User: The target is a RelE/ParE family toxin from Winogradskyella: MEENFSLSEDAQRELYRISCYYEYLEKHDDFFSDLIRQLNLIKKMPYCFQVRYKDVRIVSLEKHSYSIHYRIINEDIYVIHIINQKQDY
The starting binder is a nanobody, numbered sequentially along its chain: QVQLQESGGGLVQAGGSLRVSCAASGRTPSILAMAWFRQAPGKEREFLAAMNFLGNAYYGDSVRGRFTISRDYAKNSVDLQLDGLRPEDTAVYYCAATRRPLQRLREGDAEYWGQGTQVTVSS

Co-folded model of the target and the binder:
Amino acid sequence: MEENFSLSEDAQRELYRISCYYEYLEKHDDFFSDLIRQLNLIKKMPYCFQVRYKDVRIVSLEKHSYSIHYRIINEDIYVIHIINQKQDY
Amino acid sequence: QVQLQESGGGLVQAGGSLRVSCAASGRTPSILAMAWFRQAPGKEREFLAAMNFLGNAYYGDSVRGRFTISRDYAKNSVDLQLDGLRPEDTAVYYCAATRRPLQRLREGDAEYWGQGTQVTVSS
């Protein structure tokens, strides 16, 4: 087992919807390249990003208006949300 | 259209090792998970190992501790190191892949399949 980096059920559902959306836009590769880059930064330096609320850290994508919300529990990284930063309805 | 090409199969003595590789070619969209399966004659296809887009690896029970999956980002390929081979490991080894952001790739989730590479383990 190599699971020190995982998504919550909420994050999985959010990412599935995002994947479908960007597939329709024909920009799936662009989005996931950006996402994976930021996930790799978290994996390499999980404490690098400031705690923003309780024990949650937030990292923005470089080229898309989404953020990765994650927490660290016993050195395991849990991504709890991948959501649009400017959600208005 | 994504095409997967397996390589590295062959004949090996029991107790030996082989390394099989799976490379994606053609117009390749982002592959987010890759997995290895095998099928012996008269048996159902069996899950061996997978690596997801987070870089996590997971293994089937029958091969845990003997097989190791790794990813070569430069070649956009996924390798499976087969150690401690037994005659029961004789099968065609298949690579599978998906563009979906799945943490675990099951056989039914695969979008692309390779042609397979034969591994034969003699006693």
């Amino acid at each position: 087992m190599e699971e020190n980096f995982s998504l919550s059920e909420d994050a999985q559902r959010e990412l599935y919807r995002i994947s479908c959306y960007y597939e329709y836009l024909e920009k799936h590769d662009d989005f996931f390249s950006d996402l994976i880059r930021q996930l790799n930064l978290i994996k390499k330096m999980p404490y690098c990003f400031q705690v923003r609320y309780k024990d949650v850290r937030i990292v923005s994508l470089e080229k898309h208006s989404y953020s990765i919300h994650y927490r660290i529990i016993n050195e395991d990284i849990y991504v709890i949300h991948i959501i649009n930063q400017k959600q208005d309805y | 259209q994504v095409q997967l090409q397996e390589s590295g199969g062959g004949l090996v003595q029991a107790g030996g090792s082989l390394r099989v590789s799976c490379a994606a070619s053609g117009r390749t969209p982002s592959i987010l998970a890759m997995a290895w399966f095998r099928q012996a004659p008269g048996k159902e296809r069996e899950f061996l190992a997978a690596m997801n887009f987070l870089g996590n690896a997971y293994y089937g029970d029958s091969v845990r501790g003997r097989f190791t999956i790794s990813r070569d980002y430069a070649k956009n390929s996924v390798d499976l190191q087969l150690d401690g081979l037994r005659p029961e490991d004789t099968a065609v080894y298949y690579c599978a892949a998906t563009r979906r952001p799945l943490q675990r790739l099951r056989e039914g989730d695969a979008e692309y399949w390779g042609q397979g590479t034969q591994v034969t383990v003699s006693s």
How does it sit?

Advisor: None of these binders has been made or tested; all structures and binding effects are predictions. CDR2 lies against the target's F5–L7 strand and nearby helical leucines. CDR1 meets target D29 and F32, while CDR3 reaches L7 and the helix running from Q12 to E23. Each round is compared with the incumbent, the best design so far.

User: Binder F53, in CDR2, packs against target L7, L15 and L39. Is the F53I variant expected to bind less well?

Advisor: Yes, far weaker binding is expected, and no reliable pose emerges. Isoleucine alone may be too small to bridge those three leucines.

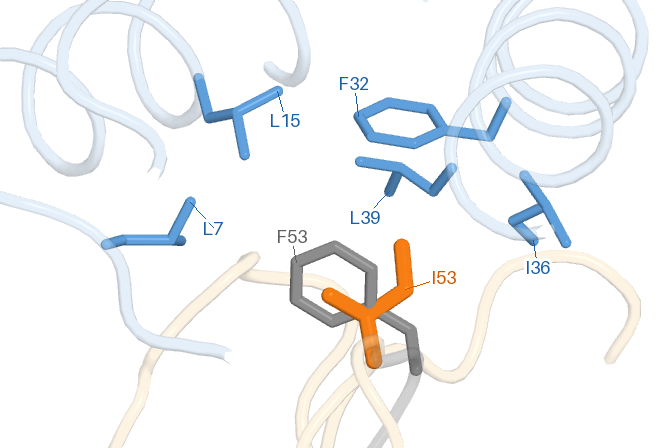
F53I near target L7, L15 and L39, with the old side chain gray, the new one orange and target residues blue. Throughout, dashed lines are the polar contacts of just the one model drawn; the text counts only contacts that most of the models share.

User: Binder N56, also in CDR2, touches target E2 and hydrogen-bonds to the F5 backbone. If I introduce N56L, does predicted binding go down?

Advisor: Yes, predicted binding drops. Leucine still touches E2, but its side chain cannot hydrogen-bond, which probably loosens the hold on the strand.

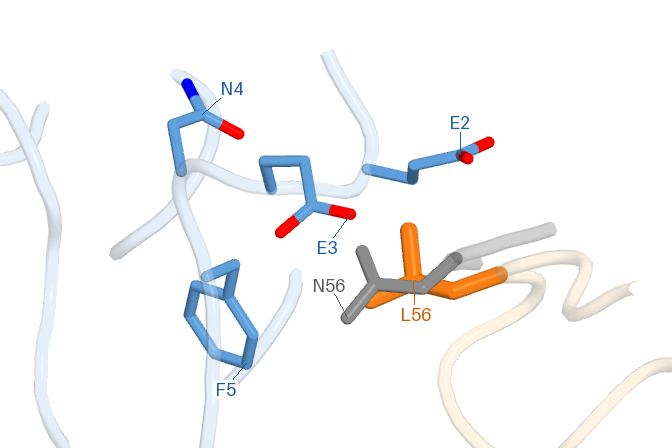
N56L beside target E2 and F5.

User: Binder L54 rests on target F5, S6 and L7, and its backbone bonds to K43. Would L54F with N56A make a stronger or weaker candidate?

Advisor: Much weaker, the predictions suggest, with no dependable placement. Phenylalanine may crowd the strand and alanine lacks the bonding amide, but their effects cannot be separated.

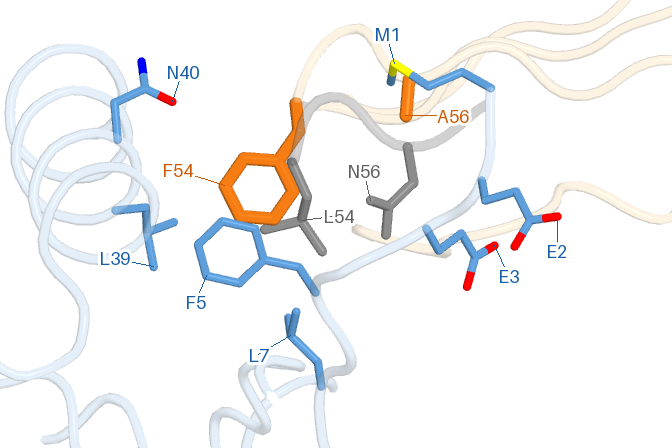
L54F and N56A near target E2, F5 and L7.

User: Is weaker binding expected from N56M, which replaces that same bonding amide?

Advisor: Yes, weaker binding is predicted. Methionine lies against target E3 and F5, but this packing apparently cannot replace the hydrogen bond.

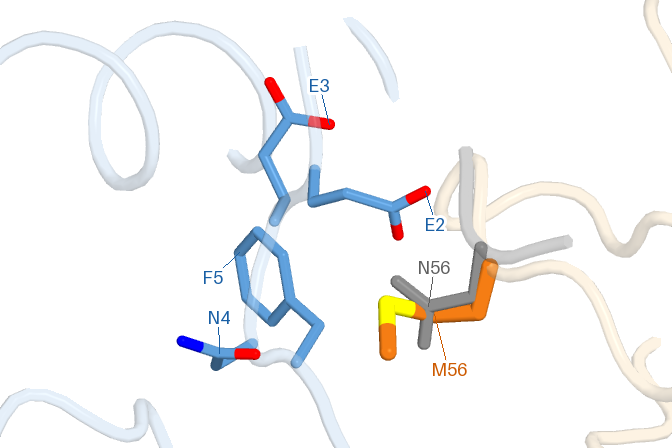
N56M beside target E3 and F5.

User: And if I put a ring there with N56F, does modelled binding fall?

Advisor: Yes, it is predicted to fall, and the pose becomes uncertain. Like leucine and methionine, the ring offers the target backbone no hydrogen-bonding partner.

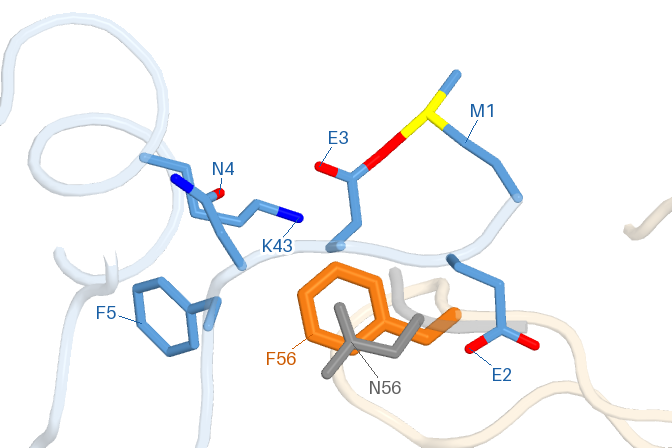
N56F near target E2, N4 and F5.

User: Binder L32, in CDR1, leans on target F32, and CDR2's A57 grazes E2. Is L32G with A57S a stronger or weaker candidate?

Advisor: Far weaker by prediction, without a trustworthy pose. Glycine removes a hydrophobic contact and may loosen the loop, though A57S could share the blame.

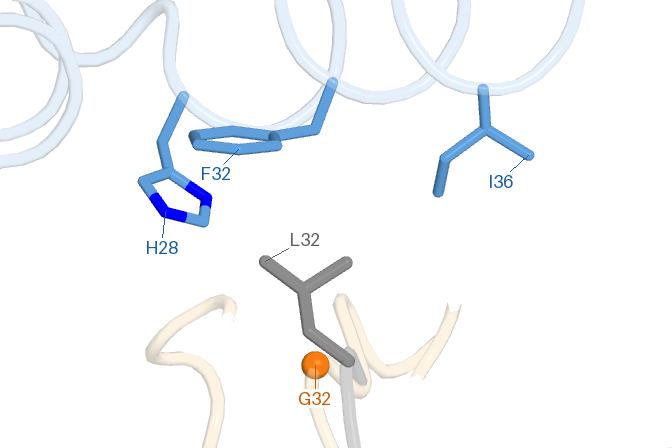
L32G, overlaid on the earlier design's pose, near target F32.

User: Binder Q103, in CDR3, contacts and hydrogen-bonds to both target Q12 and the L7 backbone. Is weaker binding expected from Q103N plus F53I, at the three leucines?

Advisor: No, far better binding is expected, and the pair becomes the incumbent. The pose shifts: I53 moves onto target F32 and I36, while N103 touches S6 and keeps the L7 backbone bond. Binder N52 gains a bond to the F5 backbone, and S30 trades target D29 for H28. Since F53I alone fares badly, the shorter amide may permit a seating that suits isoleucine. Q103N is not assessed alone.

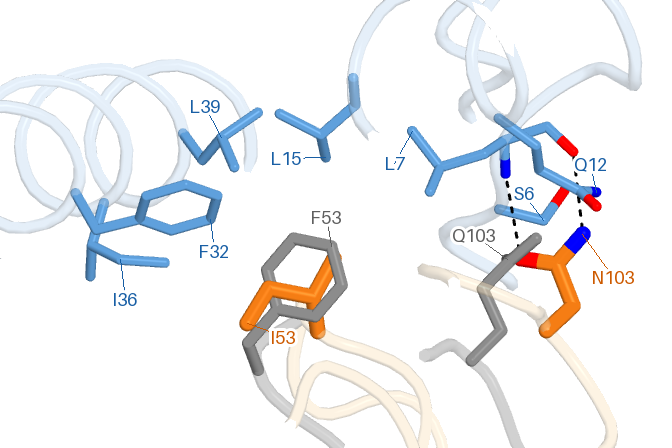
F53I and Q103N among target S6, L7, F32 and I36.

User: In this pose, CDR3's R99 only brushes target Y16. If I introduce R99M, does computed binding go down?

Advisor: Yes, predicted binding drops sharply. Methionine brushes Y16 too, so the contacts do not explain the loss.

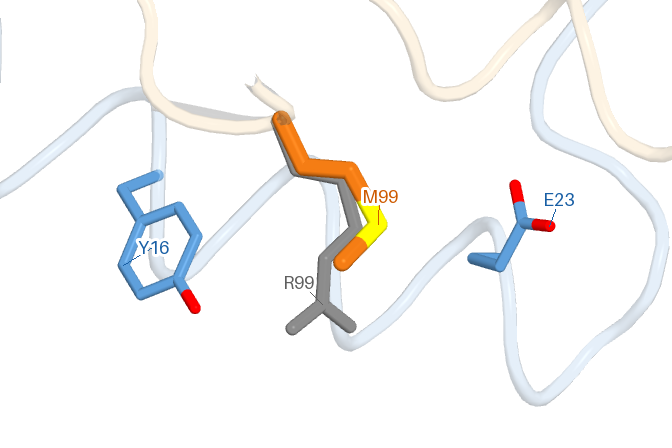
R99M near target Y16 and E23.

User: Binder S30, in CDR1, touches and hydrogen-bonds to target H28. Would S30K be a stronger or weaker candidate?

Advisor: Stronger, the modelling suggests, so it joins the incumbent. Lysine lies along target E23 and H28 and forms a salt bridge with D29. Its reach and positive charge likely suit this acidic patch.

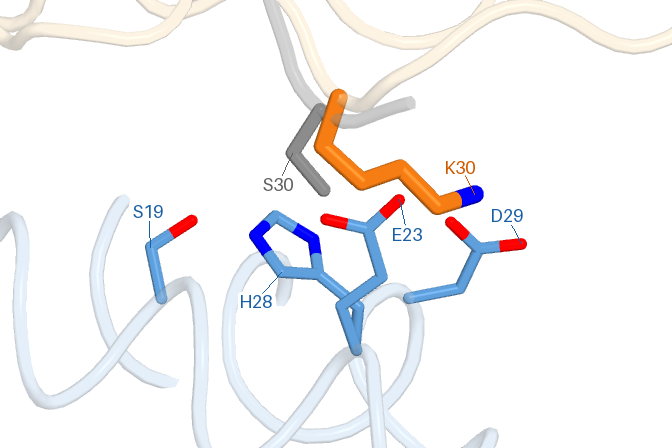
S30K beside target E23, H28 and D29.

User: Binder N56 now rests on target N4 and F5, still bonded to the F5 backbone. Is weaker binding expected from N56F in this setting?

Advisor: Yes, far weaker binding is predicted. The ring meets F5 and S6, the pose moves, and binder positions 52 and 56 both lose their bonds to F5. That pairing seems to matter more than added bulk.

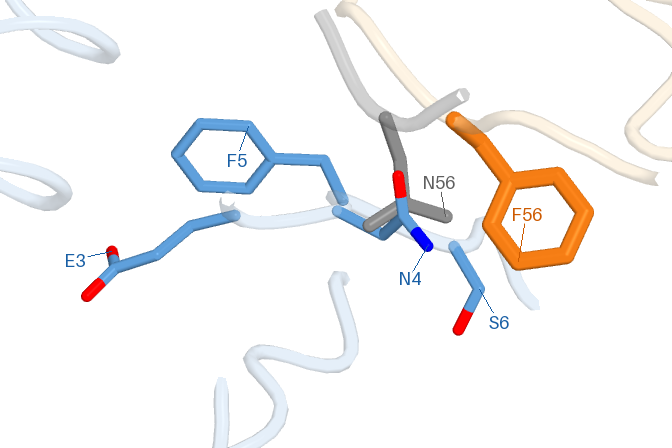
N56F near target N4, F5 and S6.

User: Binder L54 now covers target F5, S6, L7 and L39, while nearby Y58 skims N4 through S6. With L54I and Y58N, does predicted binding go down?

Advisor: Yes, computed binding drops. I54 keeps all but S6, N58 makes no lasting contact, and binder N52 loses its F5 bond. Either mutation might disturb the loop's alignment.

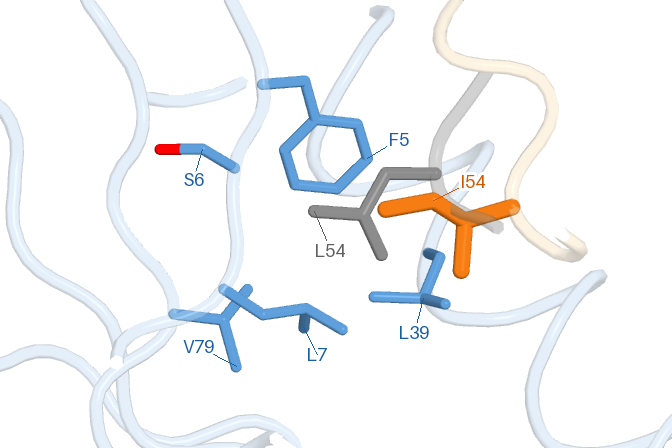
L54I near target F5, L7 and L39.

User: At those same positions, would L54P with Y58W be a stronger or weaker candidate?

Advisor: Stronger, by prediction, and both enter the incumbent. P54 contacts target F5 and L7, W58 only skims N4 and F5, and binder I53 leaves F32 and I36. The contacts do not explain the gain. Proline may stiffen CDR2, but neither mutation can be credited alone.

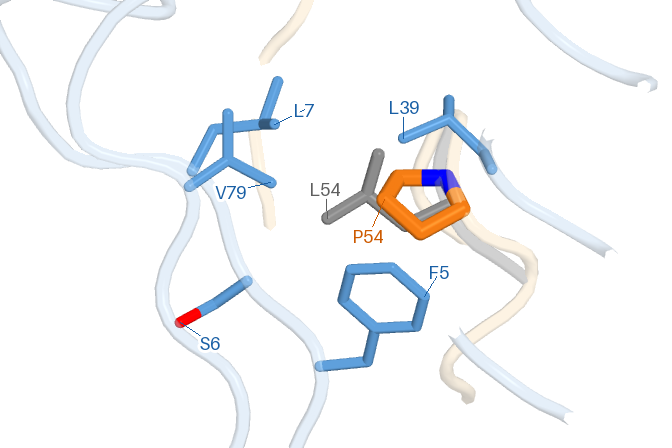
L54P near target F5 and L7.

User: Binder G55 hardly reaches target K43, and N56 now hydrogen-bonds to both N4 and the F5 backbone. Is the variant with G55V and N56L expected to bind less well?

Advisor: Yes, much weaker binding is expected. Both new side chains touch F5, but the hydrogen bonds from binder positions 52 and 56 vanish. This fits the earlier N56 results, though valine may also strain the turn.

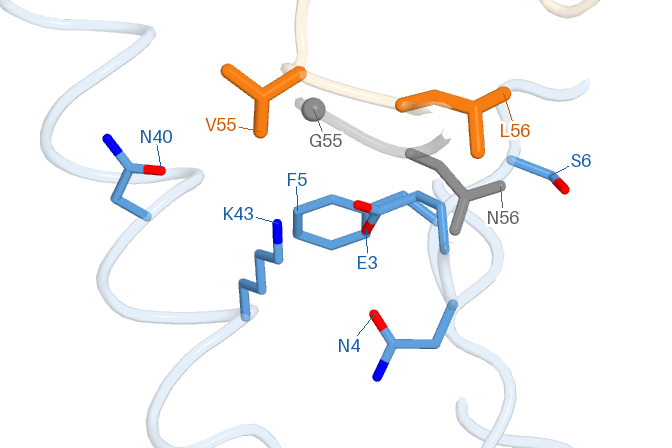
G55V and N56L near target N4, F5 and K43.

User: Binder N52, in CDR2, bonds to the target's F5 backbone. If I introduce N52V, does modelled binding fall?

Advisor: Yes, it falls steeply in the predictions. Valine finds no stable contact, and binder P54 slips from F5 and L7 to I36. The asparagine probably anchors the loop to the strand.

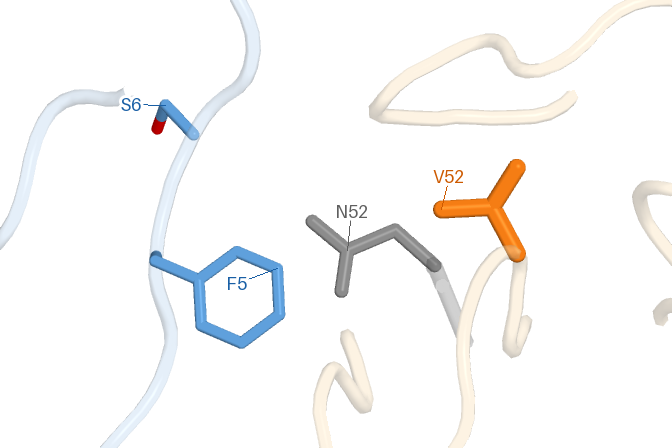
N52V beside target F5 and S6.

User: Binder N103 touches target S6 and bonds to the L7 backbone. Would N103M be a stronger or weaker candidate?

Advisor: Far weaker, the modelling suggests, with no convincing pose. Methionine lacks the amide that both glutamine and asparagine use to bond to L7, the likely cause.

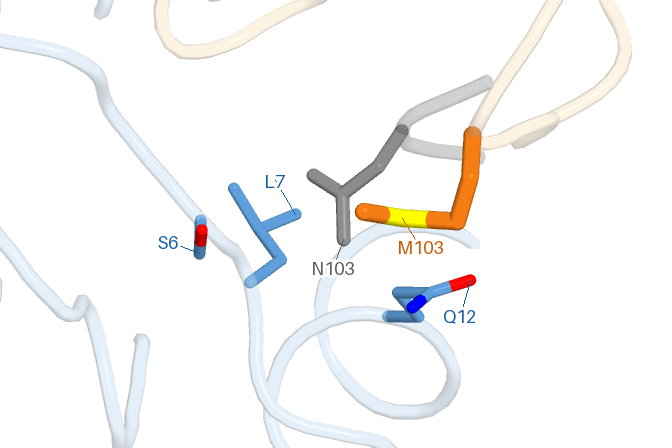
N103M near target S6, L7 and Q12.

User: Binder K30 lies along target E23 and H28 and pairs with D29. Is weaker binding expected on reverting it with K30S?

Advisor: Yes, weaker binding is predicted. Serine only grazes E23 and H28, and the salt bridge disappears, supporting the case for a long, positive side chain.

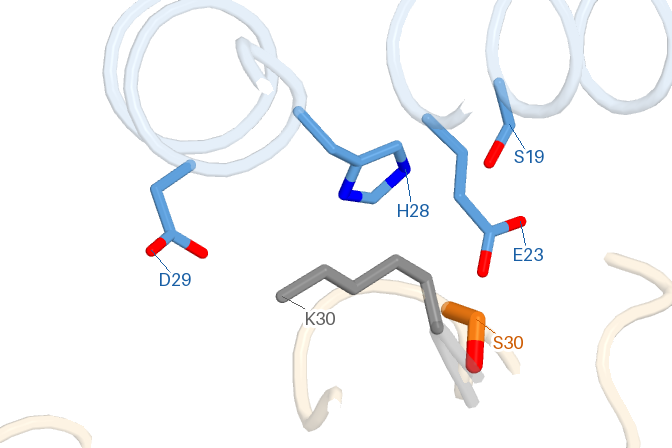
K30S near target E23, H28 and D29.

User: Which design comes out best?

Advisor: The incumbent carrying S30K, F53I, L54P, Y58W and Q103N is predicted to bind far better than the start, with a confidently modelled interface.
Its sequence is: QVQLQESGGGLVQAGGSLRVSCAASGRTPKILAMAWFRQAPGKEREFLAAMNIPGNAWYGDSVRGRFTISRDYAKNSVDLQLDGLRPEDTAVYYCAATRRPLNRLREGDAEYWGQGTQVTVSS

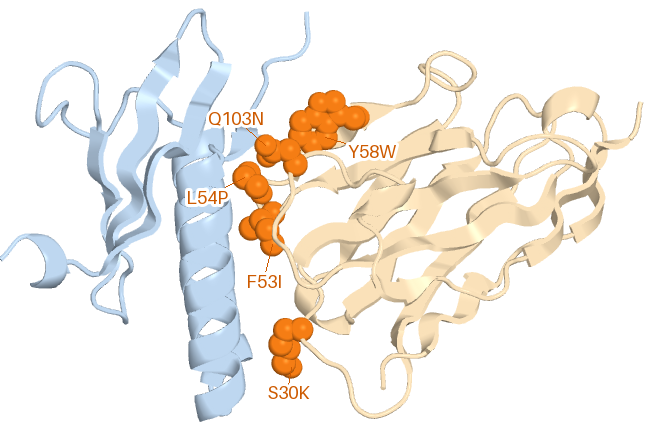
The whole final complex, with the target pale blue, the binder pale orange and side chains that differ from the start as orange spheres.

User: What does this target want from a binder?

Advisor: Above all, the predictions favor hydrogen bonds to the backbone of its F5–L7 strand. Binder N52 and N56 hold F5, and N103 holds L7. Every hydrophobic replacement tried at these positions lowers predicted binding, even when it adds packing.

They also favor a long, positive side chain at binder position 30, facing target E23 and D29. Nonpolar contacts complete the modelled interface: binder P54 on target F5 and L7, L32 on F32, framework Y73 on I36, and P101 on Q12, L15 and Y16, with R100 also resting on Y16.

The predictions favor keeping I53 paired with N103, and P54 with W58, since each gain comes from a pair. They argue against F53I alone, against stripping L32 to glycine, at least alongside A57S, and against treating R99 as expendable because it makes so little contact.